# Changing a nanobody against a Carnobacterium alpha/beta fold hydrolase

The target is an alpha/beta fold hydrolase from Carnobacterium: MTINYEFPTPTLISVNGVELEVFEAGQKNWGRPIVLCHGWPEHAFSWRYQVTPLVEAGYHVIIPNQRGYGESSRPKEVIKYDIEHLTGDLVALLDHYQYKDAIFMGHDWGANVVWSMALLYPERVSKMINLSLPYQDRGETLA

The starting nanobody, numbered sequentially along its chain: QVQLQESGGGLVQAGGSLRLSCAASGNERLLIILGWYRQAPGKEREFVAAISKKGNTLYADSVKGRFTISRDNAKNTVYLQMNSLKPEDTAVYYCASNVGQYWGQGTQVTVSS

Backbone model:
């Protein structure tokens, strides 16, 4: 069996006053959503190695580029990037999919948004997972 | 701009209690979530507890049932009530805003057996 590292083709989803570029896989697994949240300065592509295993484990995998990243909207005002706007985007994304809640996964610096979701919208977070991603070029960062 | 000033650290016997305070000031959008992290000698800094302006809380498993976080929004002050303290709780405790975006200077808590 060939491991395919091809990343899903994104769609633009209009929510919360912005358009978000969203990479989606495992749509056949509807009802078991897992949202993978990147942090600064990463992008949705940082999750490329987790897509296939999570789909095979039975999850509907949803990977947004946050506002200001990739093809997502880029508001000019700095205030539009505060934690209320970032978490509001994710809430609106769940509403778009009509999910009451989801598993939220993040790593290192991406965990800020996931922790904030749990603190600001606990009813929308069924489980919170914080991972340390494998990093081939991180010899200078010791955890 | 955010300033975080911890107080209330000290030496306490195992089984005892201690209450930490953190006075926060600055841009209110950066004070929506306040919390505590800790770092023991030779270990990485770890999450302890956090609380939002709405009063929602989150605790590390190691402190659930023993520690209580609260905040006074009028004073922008967060508190950590630490009960049933164990030697393993010995660490420098850091106040943090917005899940570790900004940090205080830390306050030492030492739990003796």
């Amino acid at each position: 069996m060939t491991i395919n590292y091809e990343f899903p083709t994104p769609t633009l989803i209009s929510v919360n006053g912005v358009e978000l570029e969203v990479f989606e896989a495992g749509q056949k697994n509807w009802g078991r959503p897992i949202v993978l949240c990147h942090g600064w300065p990463e992008h949705a592509f940082s999750w490329r190695y987790q897509v296939t295993p999570l789909v095979e484990a039975g999850y509907h995998v949803i990977i947004p580029n946050q506002r200001g990243y990739g093809e997502s909207s880029r508001p000019k005002e700095v205030i539009k990037y505060d934690i209320e706007h970032l978490t509001g985007d994710l809430v609106a994304l769940l509403d778009h999919y009509q999910y009451k809640d989801a598993i939220f996964m993040g790593h290192d610096w991406g965990a800020n948004v996931v922790w904030s979701m749990a603190l600001l919208y606990p009813e929308r977070v069924s489980k919170m997972i914080n991972l340390s991603l494998p990093y081939q070029d991180r010899g200078e960062t010791l955890a | 701009q955010v300033q975080l000033q911890e107080s209330g650290g000290g030496l306490v016997q195992a089984g005892g209690s201690l209450r930490l305070s953190c006075a926060a000031s600055g841009n209110e959008r950066l004070l929506i979530i306040l919390g505590w992290y800790r770092q023991a000698p030779g270990k990485e800094r770890e999450f302890v507890a956090a609380i939002s302006k709405k009063g929602n809380t989150l605790y590390a498993d190691s402190v659930k049932g023993r520690f209580t976080i609260s905040r006074d929004n009028a004073k922008n002050t967060v508190y950590l009530q630490m009960n049933s303290l164990k030697p393993e709780d010995t660490a420098v405790y850091y106040c943090a805003s917005n899940v570790g975006q900004y940090w205080g200077q830390g306050t030492q808590v030492t739990v003796s057996s």

All structures and outcomes here are a model's predictions, plausible but untested by experiment.

## Trial 1: R to A at position 29, I to H at position 32

In the binder's CDR1 loop, R29 rests against target I79, and I32 against target E84. What happens if they become alanine and histidine?

The calculation strongly disfavors the pair. H32 hydrogen-bonds to E84, but A29 only grazes target I79 and D82, and the binder shifts. Either the lost arginine or the added ring could be responsible.

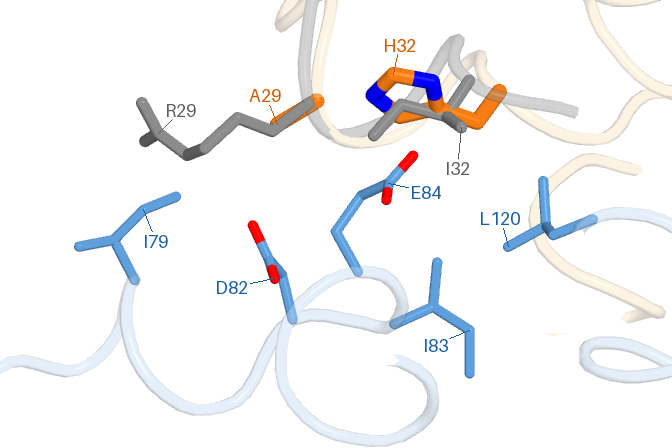
The changes at positions 29 and 32 near I79, D82 and E84, with old side chains gray, new ones orange and target residues blue. These views use one predicted model apiece and draw its polar contacts as dashes; the text counts only contacts that most of the models share.

## Trial 2: I to S at position 32, V to M at position 99

Back in the starting design, I32 touches target E84, while V99 in CDR3 meets target N112 and W115. How do serine and methionine compare?

The modelled interface improves, and both changes enter the running best. S32 hydrogen-bonds to E84, M99 keeps valine's partners, and binder N98 now reaches target I83. A hydroxyl may suit the acid, and a longer nonpolar chain the tryptophan, but their contributions cannot be separated.

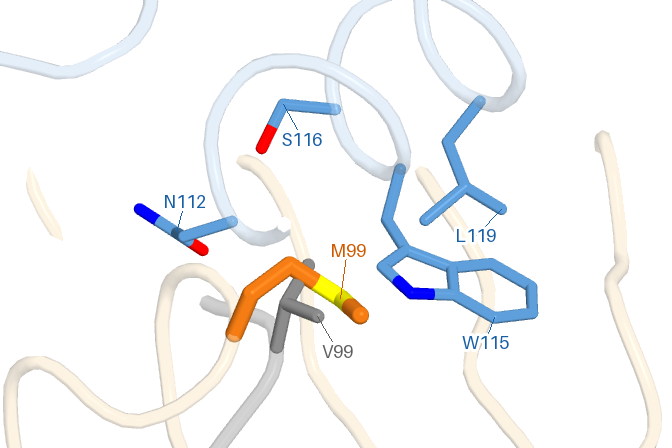
V to M at position 99, beside target N112 and W115.

## Trial 3: S to F at position 32, T to M at position 57

Binder S32 hydrogen-bonds to target E84, and T57 in CDR2 only brushes target L119. What do phenylalanine and methionine do here?

They score below the running best. F32 touches E84 without a hydrogen bond, while M57 stays peripheral. A large ring may sit poorly beside the acid, though this trial does not isolate it.

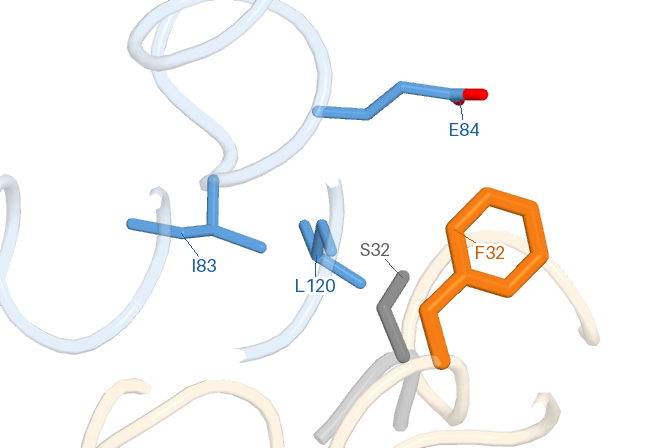
S to F at position 32, beside target E84.

## Trial 4: I to D at position 33, M to F at position 99

Binder I33 nestles against target S116, L119 and L120, and M99 against target N112 and W115. How does this helix receive aspartate and phenylalanine?

Binding is predicted to be severely impaired, and the model finds no reliable placement. Burying a charge against leucines is a likely cost, although F99 may contribute too.

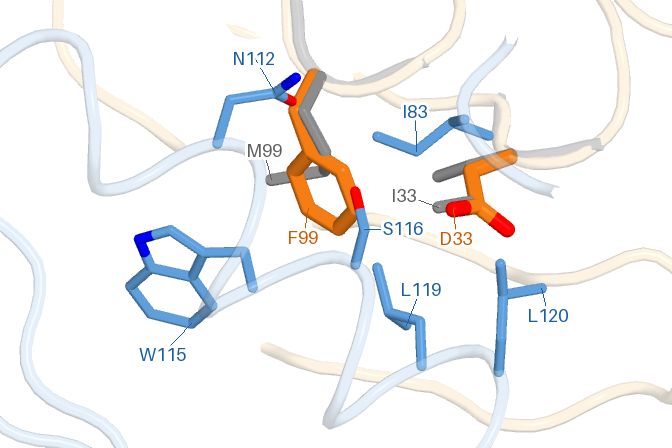
The changes at positions 33 and 99, laid onto the earlier design's pose near target W115, L119 and L120.

## Trial 5: L to I at position 58

In CDR2, L58 lies against target W115 and L119. Does moving its branch point matter?

The calculation is essentially indifferent, so leucine stays. I58 keeps both partners, as seems reasonable for an equally large hydrophobic side chain.

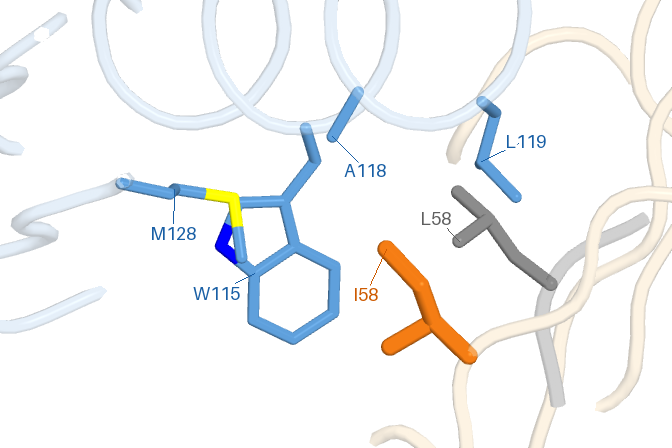
L to I at position 58, beside target W115 and L119.

## Trial 6: N to L at position 56, L to R at position 58

Binder N56 touches target L119 and P122 and hydrogen-bonds to the L119 backbone, while L58 covers target W115 and L119. What if the first turns nonpolar and the second charged?

The modelled interface deteriorates sharply. Both new residues keep those neighbors, but the hydrogen bond disappears, and binder F47 loses target W115. Arginine's charge on a hydrophobic surface is a plausible cause, though it is not tested alone.

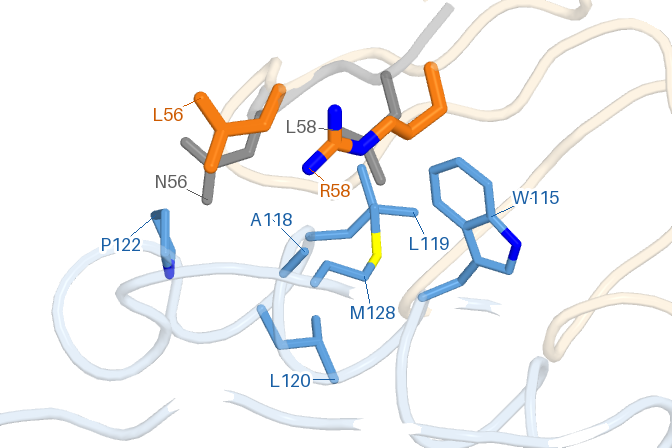
The changes at positions 56 and 58, near target W115, L119 and P122.

## Trial 7: T to V at position 57

Binder T57 scarcely reaches target L119. What follows from trading its hydroxyl for a methyl group?

The variant scores about level with the running best and is set aside. The binder shifts, yet V57 still only skims L119, suggesting that this side chain contributes little.

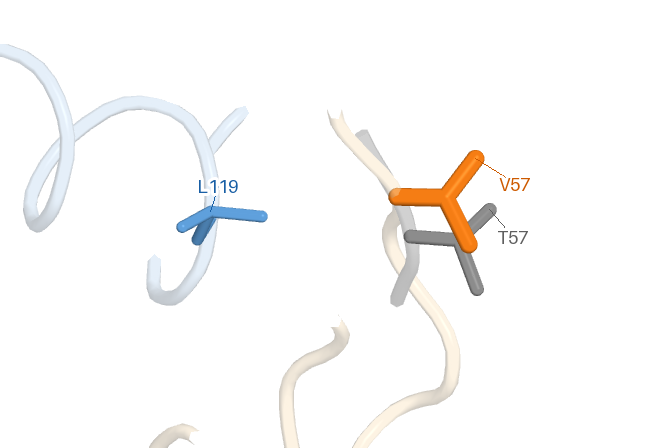
T to V at position 57, near target L119.

## Trial 8: L to W at position 58

Binder L58 sits against target W115 and L119. How does a much larger hydrophobic residue fare there?

It scores far below the running best, with no dependable binding arrangement. Since isoleucine is tolerated, the likely problem is too little room for tryptophan's double ring.

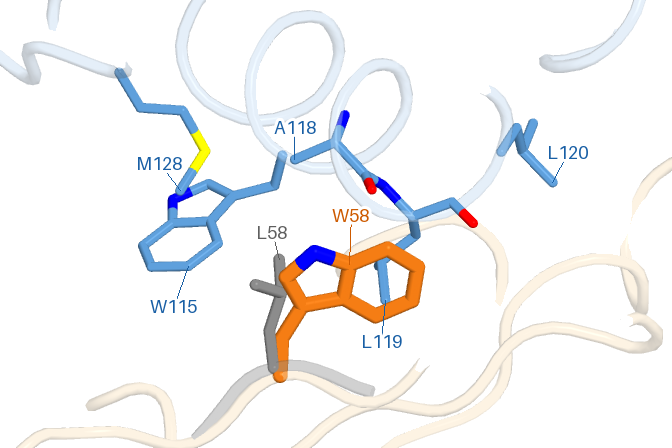
L to W at position 58, laid onto the earlier design's pose near target W115 and L119.

## Trial 9: I to F at position 33

Binder I33 contacts target S116, L119 and L120. What if it stays nonpolar but becomes aromatic?

This is expected to be a much weaker binder, and the model cannot settle where it sits. Hydrophobic character alone is apparently insufficient: the site seems to need a compact shape.

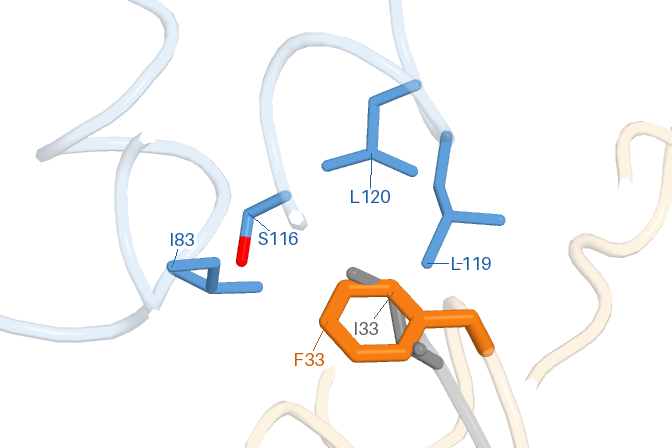
I to F at position 33, near target S116, L119 and L120.

## Trial 10: N to E at position 56

Binder N56 hydrogen-bonds to the backbone of target L119 and touches target P122. What does an acid do in place of this amide?

Predicted binding hardly moves, and asparagine is retained. In a shifted pose, E56 touches L119 and P122 without the hydrogen bond. That bond therefore looks dispensable, which points further toward arginine as the problem in trial 6.

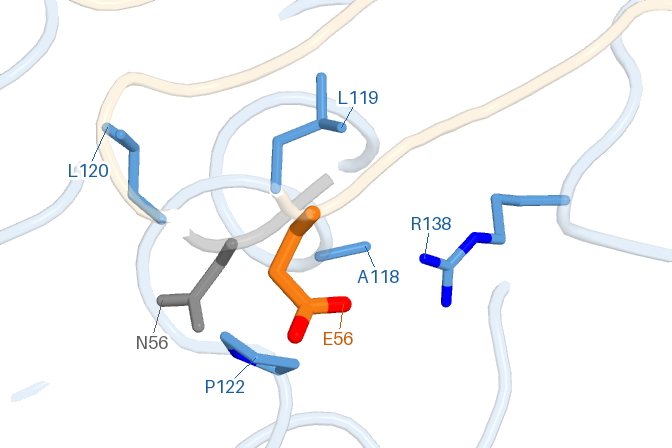
N to E at position 56, beside target L119 and P122.

## Trial 11: S to Y at position 32

Binder S32 forms a hydrogen bond with target E84. Tyrosine also carries a hydroxyl, so how does it compare?

The change is predicted to impair binding. Y32 leans on E84 but makes no hydrogen bond. As with phenylalanine, a bulky, rigid ring probably fits this spot poorly.

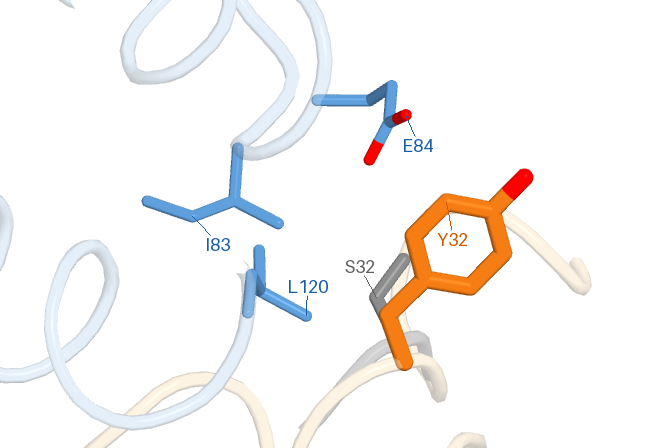
S to Y at position 32, beside target E84.

## Trial 12: K to I at position 54

In CDR2, K54 hydrogen-bonds to the backbone of target L120. What comes of a branched, nonpolar replacement?

The calculation has no clear preference, so the running best stands. I54 rests against L120, the binder shifts, and its K53 forms a salt bridge with target E84. These gains may simply offset the lost hydrogen bond.

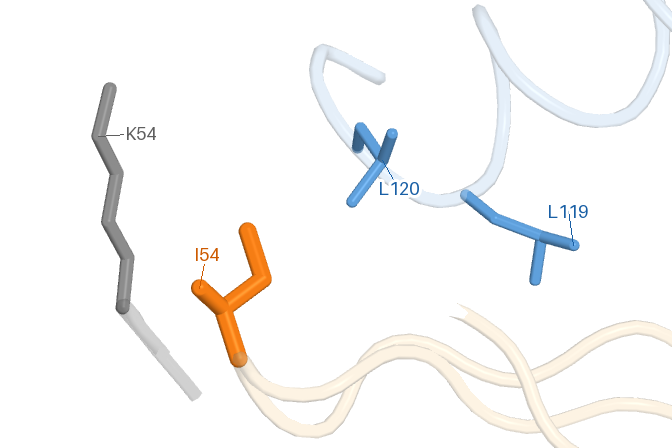
K to I at position 54, near target L119 and L120.

## Trial 13: S to L at position 32

Binder S32 hydrogen-bonds to target E84. What happens with leucine, which is neither polar nor aromatic?

It scores about the same, and serine stays. The pose adjusts, with L32 touching target E84 and L120. Extra nonpolar contact may compensate for the missing bond, suggesting that the aromatic residues suffer partly from their shape.

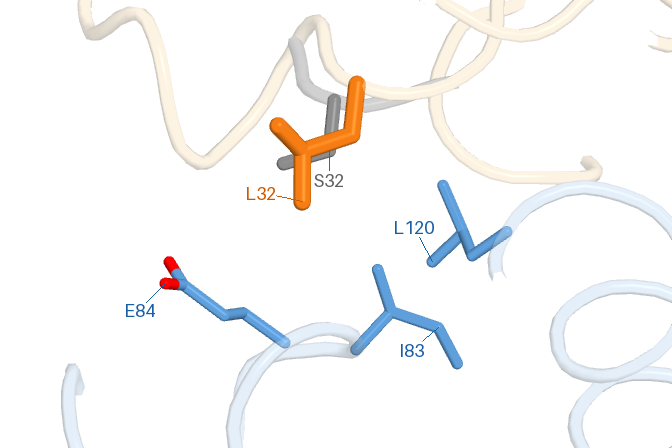
S to L at position 32, beside target E84 and L120.

## Trial 14: Q to R at position 101

In CDR3, Q101 makes only glancing contact with target Y81. Does a positive charge make a difference?

Expected binding is much the same, and the change is not kept. R101 also just grazes Y81, probably too lightly to matter.

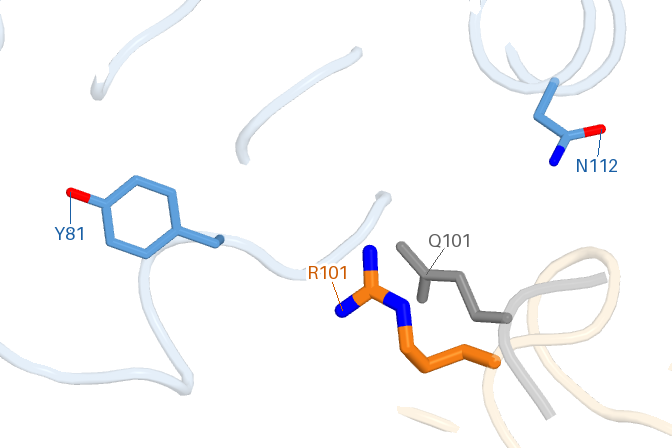
Q to R at position 101, near target Y81 and N112.

## Trial 15: K to Y at position 54

Binder K54 still hydrogen-bonds to the backbone of target L120. How does an aromatic ring fare in its place?

Tyrosine is favored by the calculation and joins the running best. Y54 trades the hydrogen bond for packing against L120, binder K53 gains a salt bridge to target E84, and framework E44 meets target Y135. Isoleucine also brings that salt bridge without a net gain, so the broader ring or the added framework contact may explain the difference.

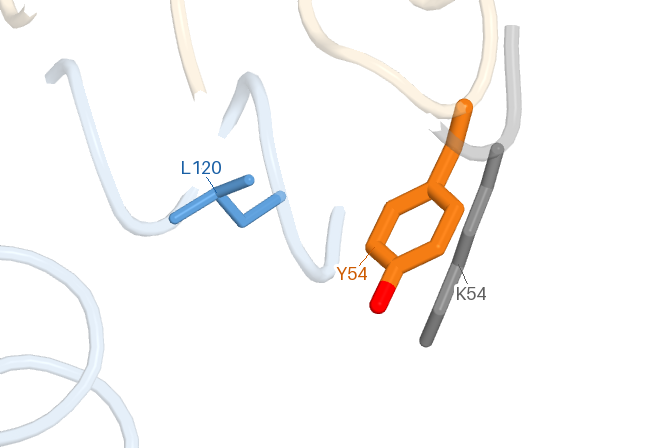
K to Y at position 54, beside target L120.

## Trial 16: Q to F at position 101

In the new running best, Q101 has no consistent partner on the target. What does phenylalanine do here?

The modelled interface is neither better nor worse, so glutamine remains. F101 finds no lasting contact either, and presumably lies outside the binding surface.

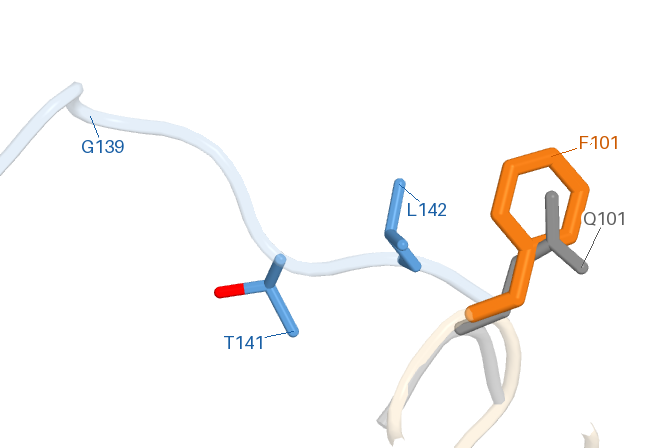
Q to F at position 101, with target G139, T141 and L142.

## Trial 17: R to A at position 29, K to G at position 53

Binder R29 now forms salt bridges with target D82 and E84 and a hydrogen bond with target H85. Binder K53 also pairs with E84. What if they become alanine and glycine?

The design scores far below the running best. A29 hardly reaches the acids, G53 has no stable contact, and the shifted binder loses the contact between its E44 and target Y135. Removing both positive partners of an acidic patch is the likely cause, though each change's share is unknown.

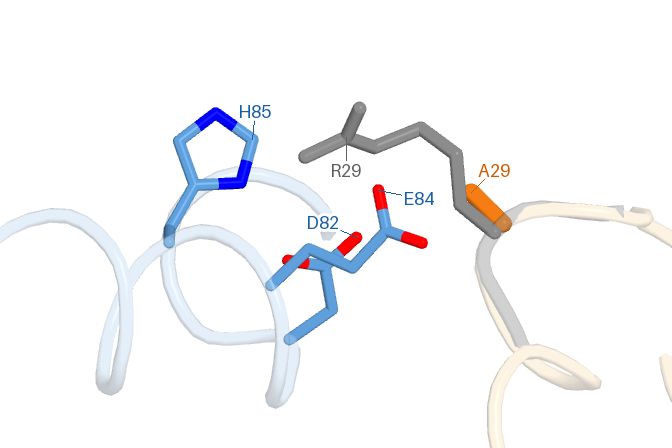
R to A at position 29, near target D82, E84 and H85.

## Trial 18: R to Q at position 29, Q to N at position 101

Binder R29 engages target D82, E84 and H85, while Q101 lacks a regular partner. How do glutamine and asparagine compare?

Predicted binding is about unchanged, and neither change is adopted. Q29 loses the salt bridges but hydrogen-bonds to D82 and H85 and touches target I79. N101 brushes target Q136, and binder F47 loses target W115. A long, neutral hydrogen-bonding side chain can apparently stand in for arginine.

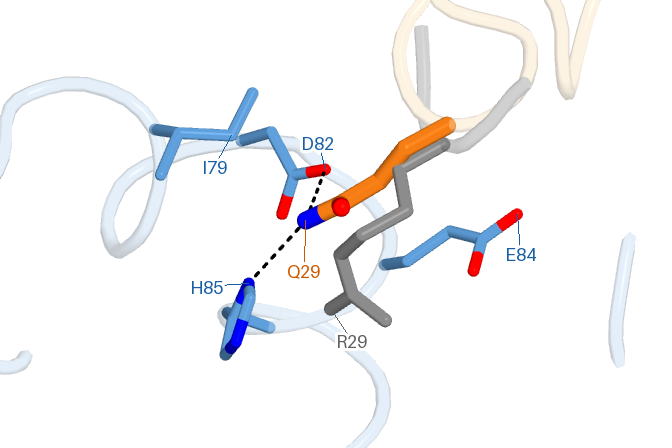
R to Q at position 29, near target I79, D82 and H85.

## What this target wants from a binder

The best design overall is the one from trial 15: QVQLQESGGGLVQAGGSLRLSCAASGNERLLSILGWYRQAPGKEREFVAAISKYGNTLYADSVKGRFTISRDNAKNTVYLQMNSLKPEDTAVYYCASNMGQYWGQGTQVTVSS

It carries I to S at position 32, K to Y at position 54 and V to M at position 99. It is expected to be a stronger binder than the starting nanobody, with moderate confidence in its modelled interface.

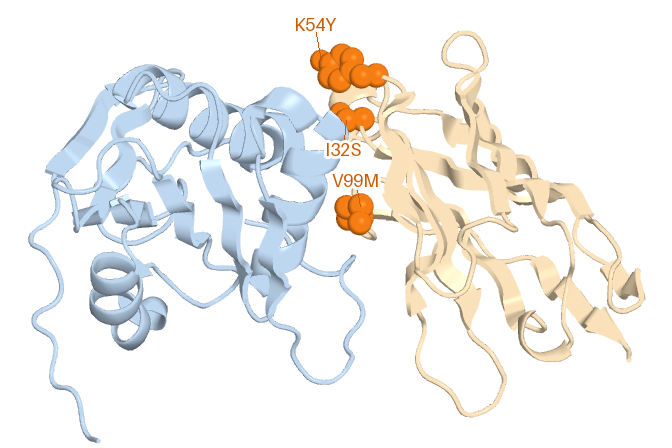
The final complex, with the target pale blue, the binder pale orange and side chains that differ from the start as orange spheres.

The predictions favor closely fitted nonpolar side chains against the target helix bearing W115, L119 and L120. On the binder, that means isoleucine at 33 and leucine or isoleucine at 58, supported by F47, A50 and M99, with tyrosine at 54 covering target L120. Binder S52 and N56 hydrogen-bond to the helix backbone, although the bond from N56 appears replaceable.

Around target D82, E84 and H85, they favor polar partners: arginine or glutamine at binder position 29, with lysine at 53. Serine or leucine suits position 32, though the gain from S32 is seen only together with M99. Positions 57 and 101 seem to offer little leverage.

The calculations argue against aromatic rings at 32, 33 and 58, and against stripping the side chains from 29 and 53 together. Charge at 33 or 58 also looks unfavorable, although that evidence comes only from paired changes.